# Editing a nanobody against a RelE/StbE family toxin

The target was the type II toxin-antitoxin system mRNA interferase toxin, RelE/StbE family, from Candidatus Collierbacteria.

Target sequence: MEIEYPKRFLKAVRNLPLSEQLLLSQKIEIFKNNPQDPKLKTHQLTGKLKHIHSFSLTHSKRVLFVINDSKYIFIAVGSHDQVYR

Starting nanobody, numbered sequentially along the chain: QVQLQESGGGLEQAGDSLRLSCAASGLTVSKNALGWFRQAPGKEREFVAYIIGNIDFTYYTNSVKGRFTISRDNAKNTVYLQMNSLKPEDTAVYYCARAQPGDSDDPNELFSYWGQGTQVTVSS

Predicted starting complex, target first:
Amino acid sequence: MEIEYPKRFLKAVRNLPLSEQLLLSQKIEIFKNNPQDPKLKTHQLTGKLKHIHSFSLTHSKRVLFVINDSKYIFIAVGSHDQVYR
Amino acid sequence: QVQLQESGGGLEQAGDSLRLSCAASGLTVSKNALGWFRQAPGKEREFVAYIIGNIDFTYYTNSVKGRFTISRDNAKNTVYLQMNSLKPEDTAVYYCARAQPGDSDDPNELFSYWGQGTQVTVSS
Repeated sequence: MEIEYPKRFLKAVRNLPLSEQLLLSQKIEIFKNNPQDPKLKTHQLTGKLKHIHSFSLTHSKRVLFVINDSKYIFIAVGSHDQVYR
Repeated sequence: QVQLQESGGGLEQAGDSLRLSCAASGLTVSKNALGWFRQAPGKEREFVAYIIGNIDFTYYTNSVKGRFTISRDNAKNTVYLQMNSLKPEDTAVYYCARAQPGDSDDPNELFSYWGQGTQVTVSS
């Protein structure tokens, strides 16, 4: 499995507290094993964002990613208002 | 059983560069968060930098930004601290540590499994 972490995503990670950065690291290892693992609550967005997928970081924060040419590209992390356009 | 062994310390002049190494066993650096801390004589141990291995995310204390770089080599299972533009204020014992899960945002509370340390001395 190939995952990309663009600079924009890593900049958003910098805005997370250390505890959530560590949790993100743990969730990414779960994702590598199975992106559809129930602990992640992964789902596809709707409407004009239907090419975007989301998984849970905390009860209030999510990670957004896209799939391009068999690569996963992590594009955003944060609260609902921070990650949805 | 996690072991972290620091090396590469020495006596340097101000303005010099030095690279520290932290060789890990009992963990995989690409799947863990590792960091560098330092303790000067008579002072509390302070955070320097950490790396979250699986996303290559790095974070630095303000006094070392732009001068120090933390990195990893997965094949050697080793984390490095490249220290450029050394100052006498950088004189300390440098420790490598591994993060454990917790509810704190303070690196000093979340890192453990300290090695023996390596001495860095910078003369003016």

Every structure and outcome here was computed, and none was checked by experiment.

## CDR2 and the target around Arg14 and Gln21

Round 1 put K31Y, Y50H, I55R and F57L into the starting template, and the predicted call was binding sharply down. The binder's Tyr50 had rested on target Leu18 and hydrogen-bonded to Gln21, its Ile55 had met target Tyr5, and its Phe57 had covered target Val13, Arg14 and Gln21. The variant could not be placed reliably, and no single edit could be blamed.

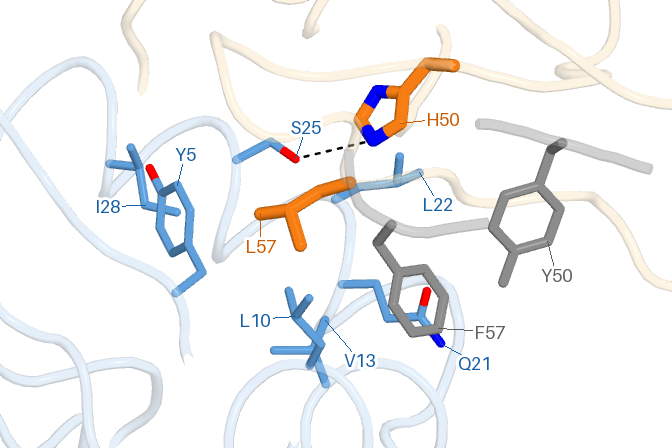
F57L and Y50H near target Val13, Gln21 and Leu22, with old side chains gray, new ones orange and target residues blue. Here and below, any dashes link polar atoms that lie close in one sampled model; the text counts only contacts that most of the models share.

Round 2 tried F57D with D103N, which greatly hindered predicted binding. Again, no dependable pose emerged. The binder's Asp103 had only grazed target Ser19, so the likelier cause was trading the ring at 57 for a short carboxylate, which is costly to bury against target Val13.

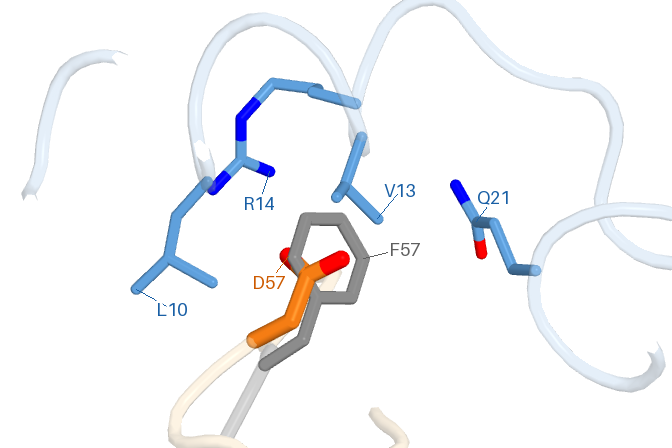
F57D, laid onto the template's pose, with target Leu10, Val13, Arg14 and Gln21.

## The target surface from Pro17 to Leu22

What A99V and L110F produced in round 3 was much weaker modelled binding. The binder's Val99 still met target Leu22, and its Phe110 still met target Leu18. However, its Asp105 lost packing on target Pro17 and a hydrogen bond to Ser19, and its Pro107 left target Leu18. The extra bulk may have propped CDR3 away from the helix.

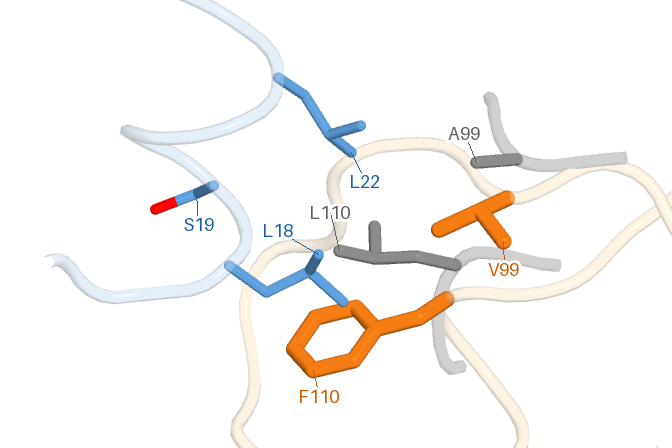
L110F and A99V with target Leu18, Ser19 and Leu22.

For G102F and D105L in round 4, the prediction was binding far down. Leucine could not reproduce the hydrogen bond from binder Asp105 to target Ser19, and packing on target Pro17 went too. The binder's new Phe102 found no lasting partner, so the added hydrophobic surface apparently went unused.

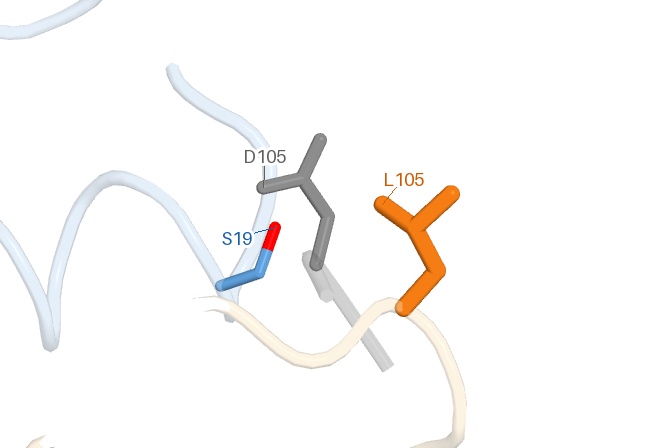
D105L beside target Ser19, with the old binder laid onto the new pose.

In round 5, K31N, Y50N, D105W and L110I were predicted to hinder binding severely. They replaced the side chains that had hydrogen-bonded to target Gln21 and Ser19. That was a plausible cause, but there was no trustworthy pose to check it against.

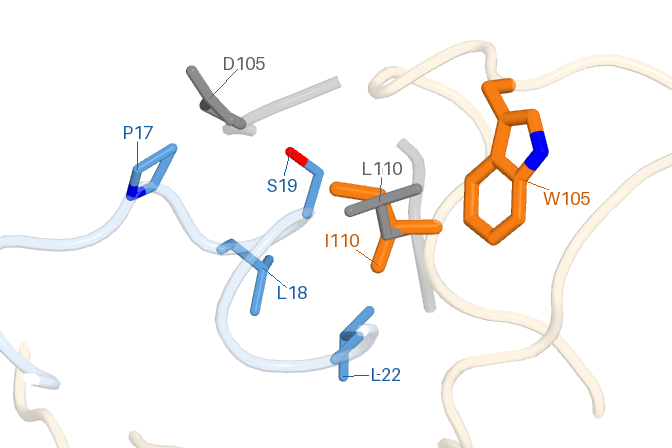
D105W and L110I, laid onto the template's pose, with target Pro17, Leu18, Ser19 and Leu22.

Round 6 paired Y50R with D105L and produced far weaker computed binding. The binder's Arg50 only brushed target Gln21 and offered no packing for target Leu18, while its Leu105 kept target Pro17 without bonding to Ser19. The nanobody shifted, and its Phe57 and Thr58 both let go of target Arg14. The replaced side chains had probably helped fix its orientation.

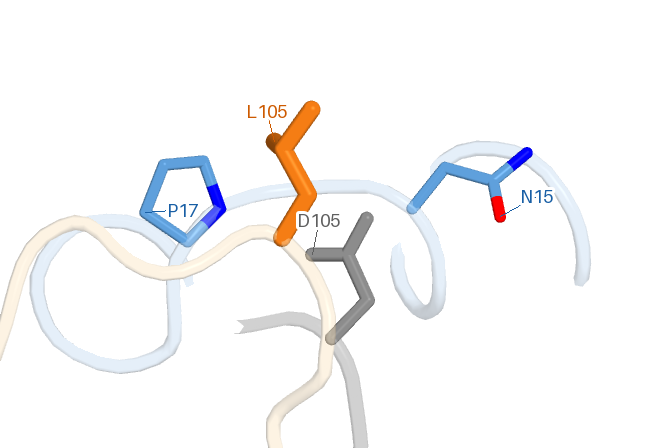
D105L near target Asn15 and Pro17, with the old binder laid onto the new pose.

Round 7 brought A33V and D105N, and the predicted call was binding up. The binder's Val33 packed against target Leu22, which alanine had hardly reached. Its Asn105 kept the contacts with target Pro17 and Ser19 and added hydrogen bonds to the target backbone at Leu18 and Ser19. An amide can donate as well as accept, which may suit that spot, although neither edit was tested alone. This became the template.

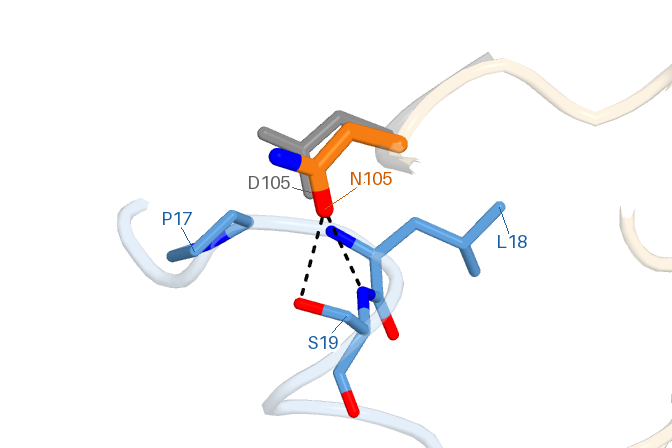
D105N with target Pro17, Leu18 and Ser19.

For this new template, P101S and N105W in round 8 strongly hindered predicted binding. The binder's Pro101 had sat against target Gln26, which serine only skimmed. Its Trp105 made no stable contact and gave up the hydrogen bonds to target Leu18 and Ser19, suggesting that a large ring fitted this polar site poorly.

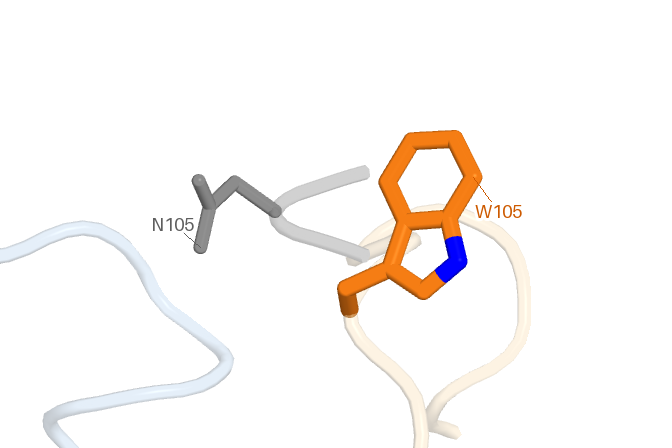
N105W, with the old binder laid onto the new pose and no target residue near enough to draw.

## The flanks at target Arg14, Gln26 and Glu29

What K31R and T58P produced in round 9 was much weaker predicted binding. The binder's Lys31 had lain against target Glu29, and arginine did not hold that contact despite sharing its charge. The backbone hydrogen bond from binder Thr58 to target Arg14 also vanished, perhaps because proline constrains the backbone and lacks an amide hydrogen.

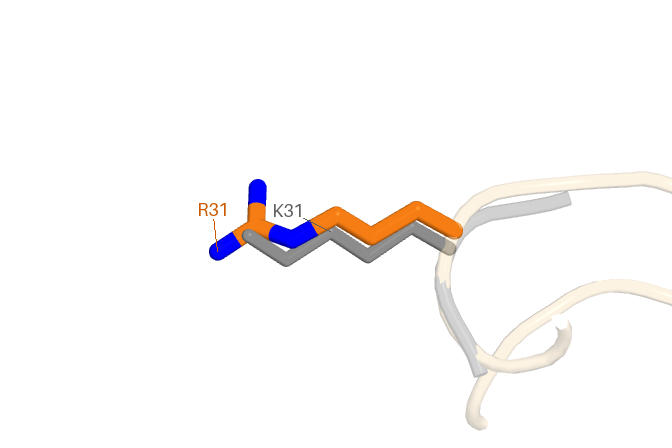
K31R, with the old binder laid onto the new pose and no target residue within drawing range.

Round 10 combined T58D, P101K, D103E and S104D, and computed binding went steeply down. The binder's Asp58 kept the backbone bond to target Arg14, and its residues 103 and 104 stayed marginal to target Ser19. Its Lys101, however, lost proline's packing on target Gln26. As in round 8, that made position 101 a suspect without isolating it.

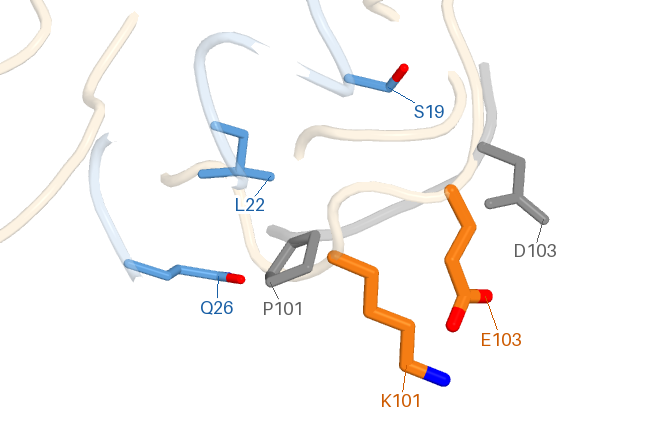
P101K and D103E with target Ser19, Leu22 and Gln26.

In round 11, F57L and G102Y greatly hindered modelled binding. The binder's Leu57 touched target Leu10, Val13 and Arg14 but not Gln21, and its Ile55 slipped off target Val13. Yet its Tyr102 gained packing on target Leu22 and Leu23, so the contacts did not readily explain so large a drop.

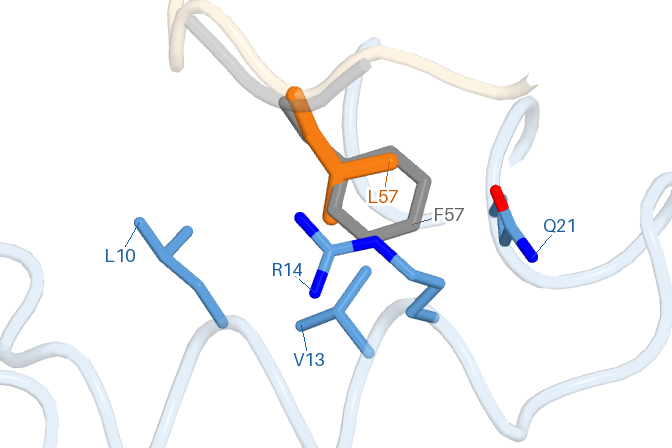
F57L with target Leu10, Val13, Arg14 and Gln21.

## The base of CDR3 and the CDR2 turn

Round 12 made A99G and Q100L, which produced tighter predicted binding. Neither new residue did more than brush the target. Instead, the binder's Pro101 gained packing on target Leu23 and its Leu110 on target Ser19, though its Phe57 left target Gln21. The benefit looked indirect, possibly because a smaller, more flexible residue at 99 let the loop settle. Both edits entered the template.

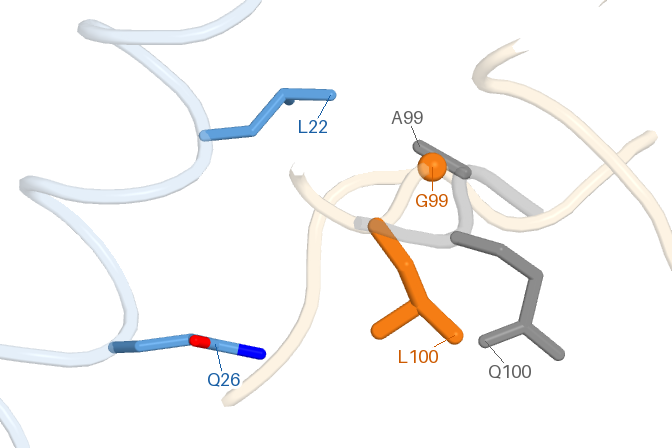
A99G and Q100L with target Leu22 and Gln26.

For G53A, D56G, F57Y and L110A in round 13, the computed call was binding up. The binder's Tyr57 kept a ring on target Val13 and Arg14, while its positions 53 and 56 still made no steady contact. Its Ala110 surrendered leucine's packing on target Leu18, Ser19 and Leu22, but its Phe111 now reached target Leu18, perhaps using the vacated room. Binder Lys65 also came near the like-charged target Arg14. These mixed changes did not clearly explain the gain, and all four edits were carried forward.

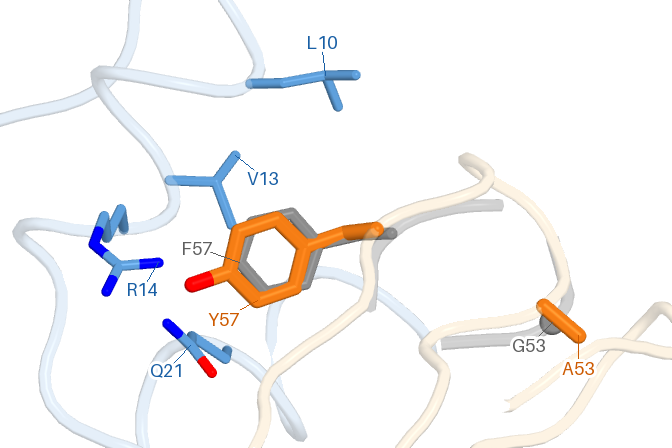
F57Y and G53A with target Leu10, Val13, Arg14 and Gln21.

In round 14, the reversions G56D and N105D were roughly binding-neutral in the prediction. The binder's Asp56 made no lasting contact. Its Asp105 bonded to the side chain and backbone of target Ser19, losing only the bond to the target's Leu18 backbone. Engaging Ser19 therefore seemed more important than the choice of amide or acid. The template kept Gly56 and Asn105.

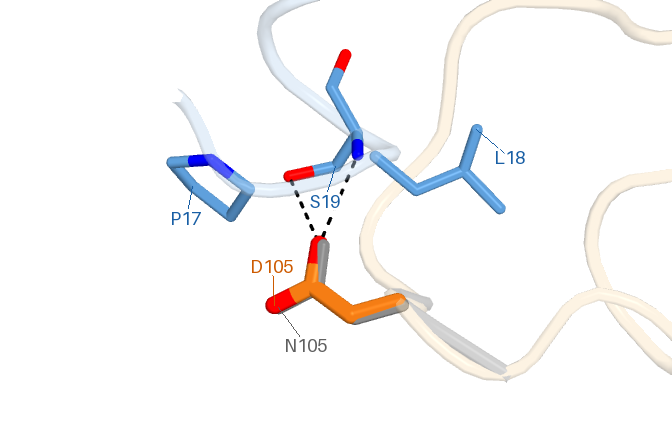
N105D with target Pro17, Leu18 and Ser19.

## Polar contacts along the target helices

What K31H and L100P produced in round 15 was far weaker expected binding. The variant had no reliable pose to inspect. Histidine may have lost lysine's reach to target Glu29, or proline may have distorted CDR3, even from a position that had scarcely touched the target.

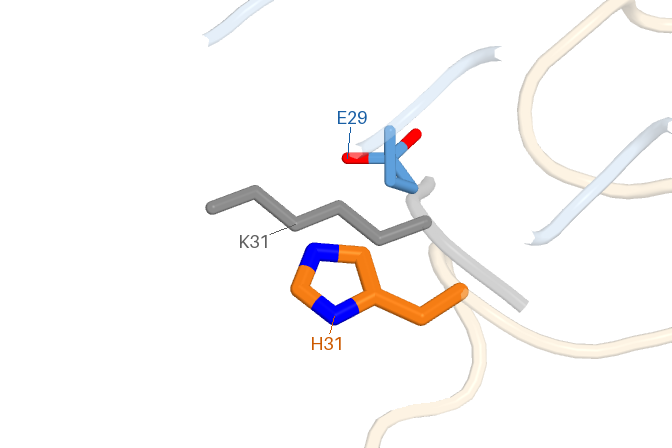
K31H with target Glu29.

Round 16 tried D103L and A110P, and predicted binding went a long way down. Neither position had contributed much contact, but the binder's unedited Asn105 lost its hydrogen bonds to target Leu18 and Ser19. The edits probably altered the loop shape that presented it.

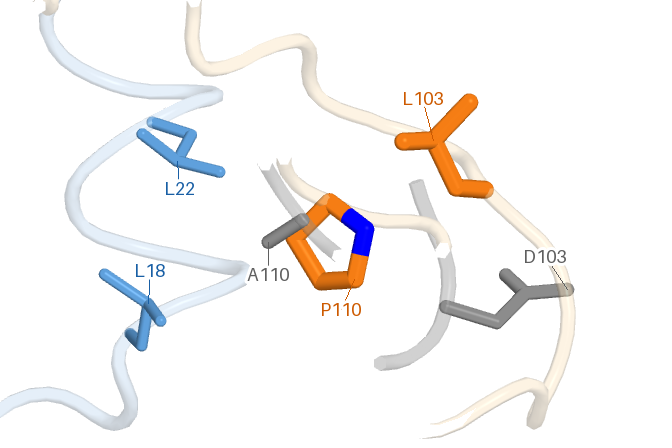
A110P and D103L with target Leu18 and Leu22.

In round 17, Y50D and Y59R heavily hindered modelled binding. The binder's Asp50 formed a salt bridge with target Arg14 but gave up tyrosine's hold on target Leu18 and Gln21. Its Arg59 packed against that same target arginine, bringing like charges together. The pose moved, separating binder Lys31 from target Glu29 and breaking a hydrogen bond from binder Asn54 to target Ser25. The salt bridge evidently did not cover those losses.

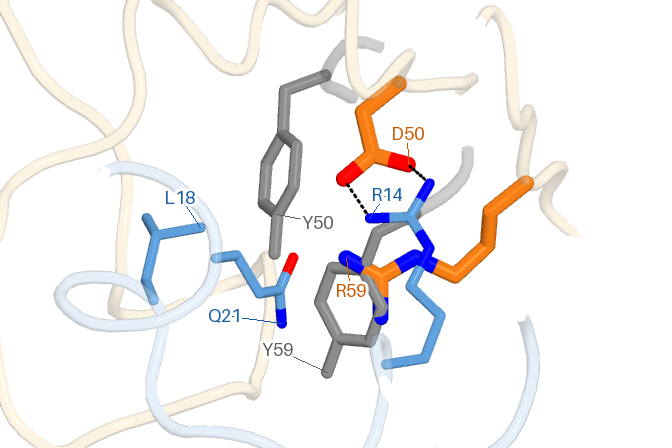
Y50D and Y59R with target Arg14, Leu18 and Gln21.

## The whole interface

The best design was the round 13 template, carrying A33V, G53A, D56G, F57Y, A99G, Q100L, D105N and L110A. It had a confidently modelled interface and was predicted to bind far better than the start.

Final sequence: QVQLQESGGGLEQAGDSLRLSCAASGLTVSKNVLGWFRQAPGKEREFVAYIIANIGYTYYTNSVKGRFTISRDNAKNTVYLQMNSLKPEDTAVYYCARGLPGDSNDPNEAFSYWGQGTQVTVSS

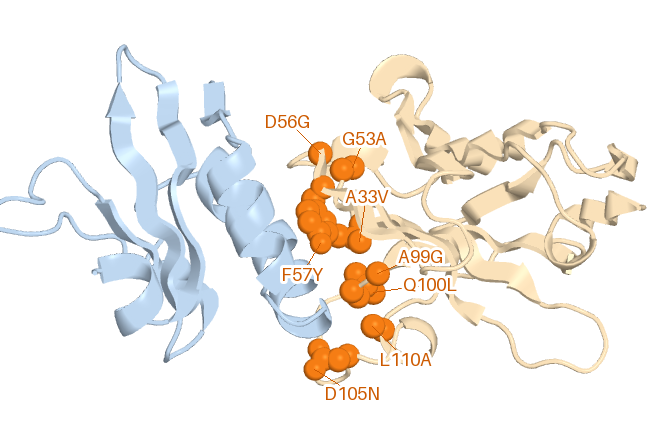
The final complex, with the target pale blue, the binder pale orange and side chains that differ from the start as orange spheres.

The predictions favored nonpolar cover for the target's helical leucines: binder Val33 and Pro101 on target Leu22, and binder Tyr50, Pro107 and Phe111 on target Leu18. Alongside, they favored an aromatic ring at binder position 57 over target Val13 and Arg14, with hydrophobic Ile55 nearby in the same loop. The preferred polar pairings, binder first, were Tyr50 with Gln21, Asn or Asp at 105 with Ser19, and Lys31 with Glu29. Binder Asn54, never edited, hydrogen-bonded to target Ser25 and Glu29.

Small residues at binder positions 99 and 110 fared better than bulky ones. The predictions disfavored designs that replaced the binder's Lys31, Tyr50 or Pro101, put a large hydrophobe at 105, or introduced proline at 58, 100 or 110. Because every round changed several residues, each of these preferences was an inference from combined edits.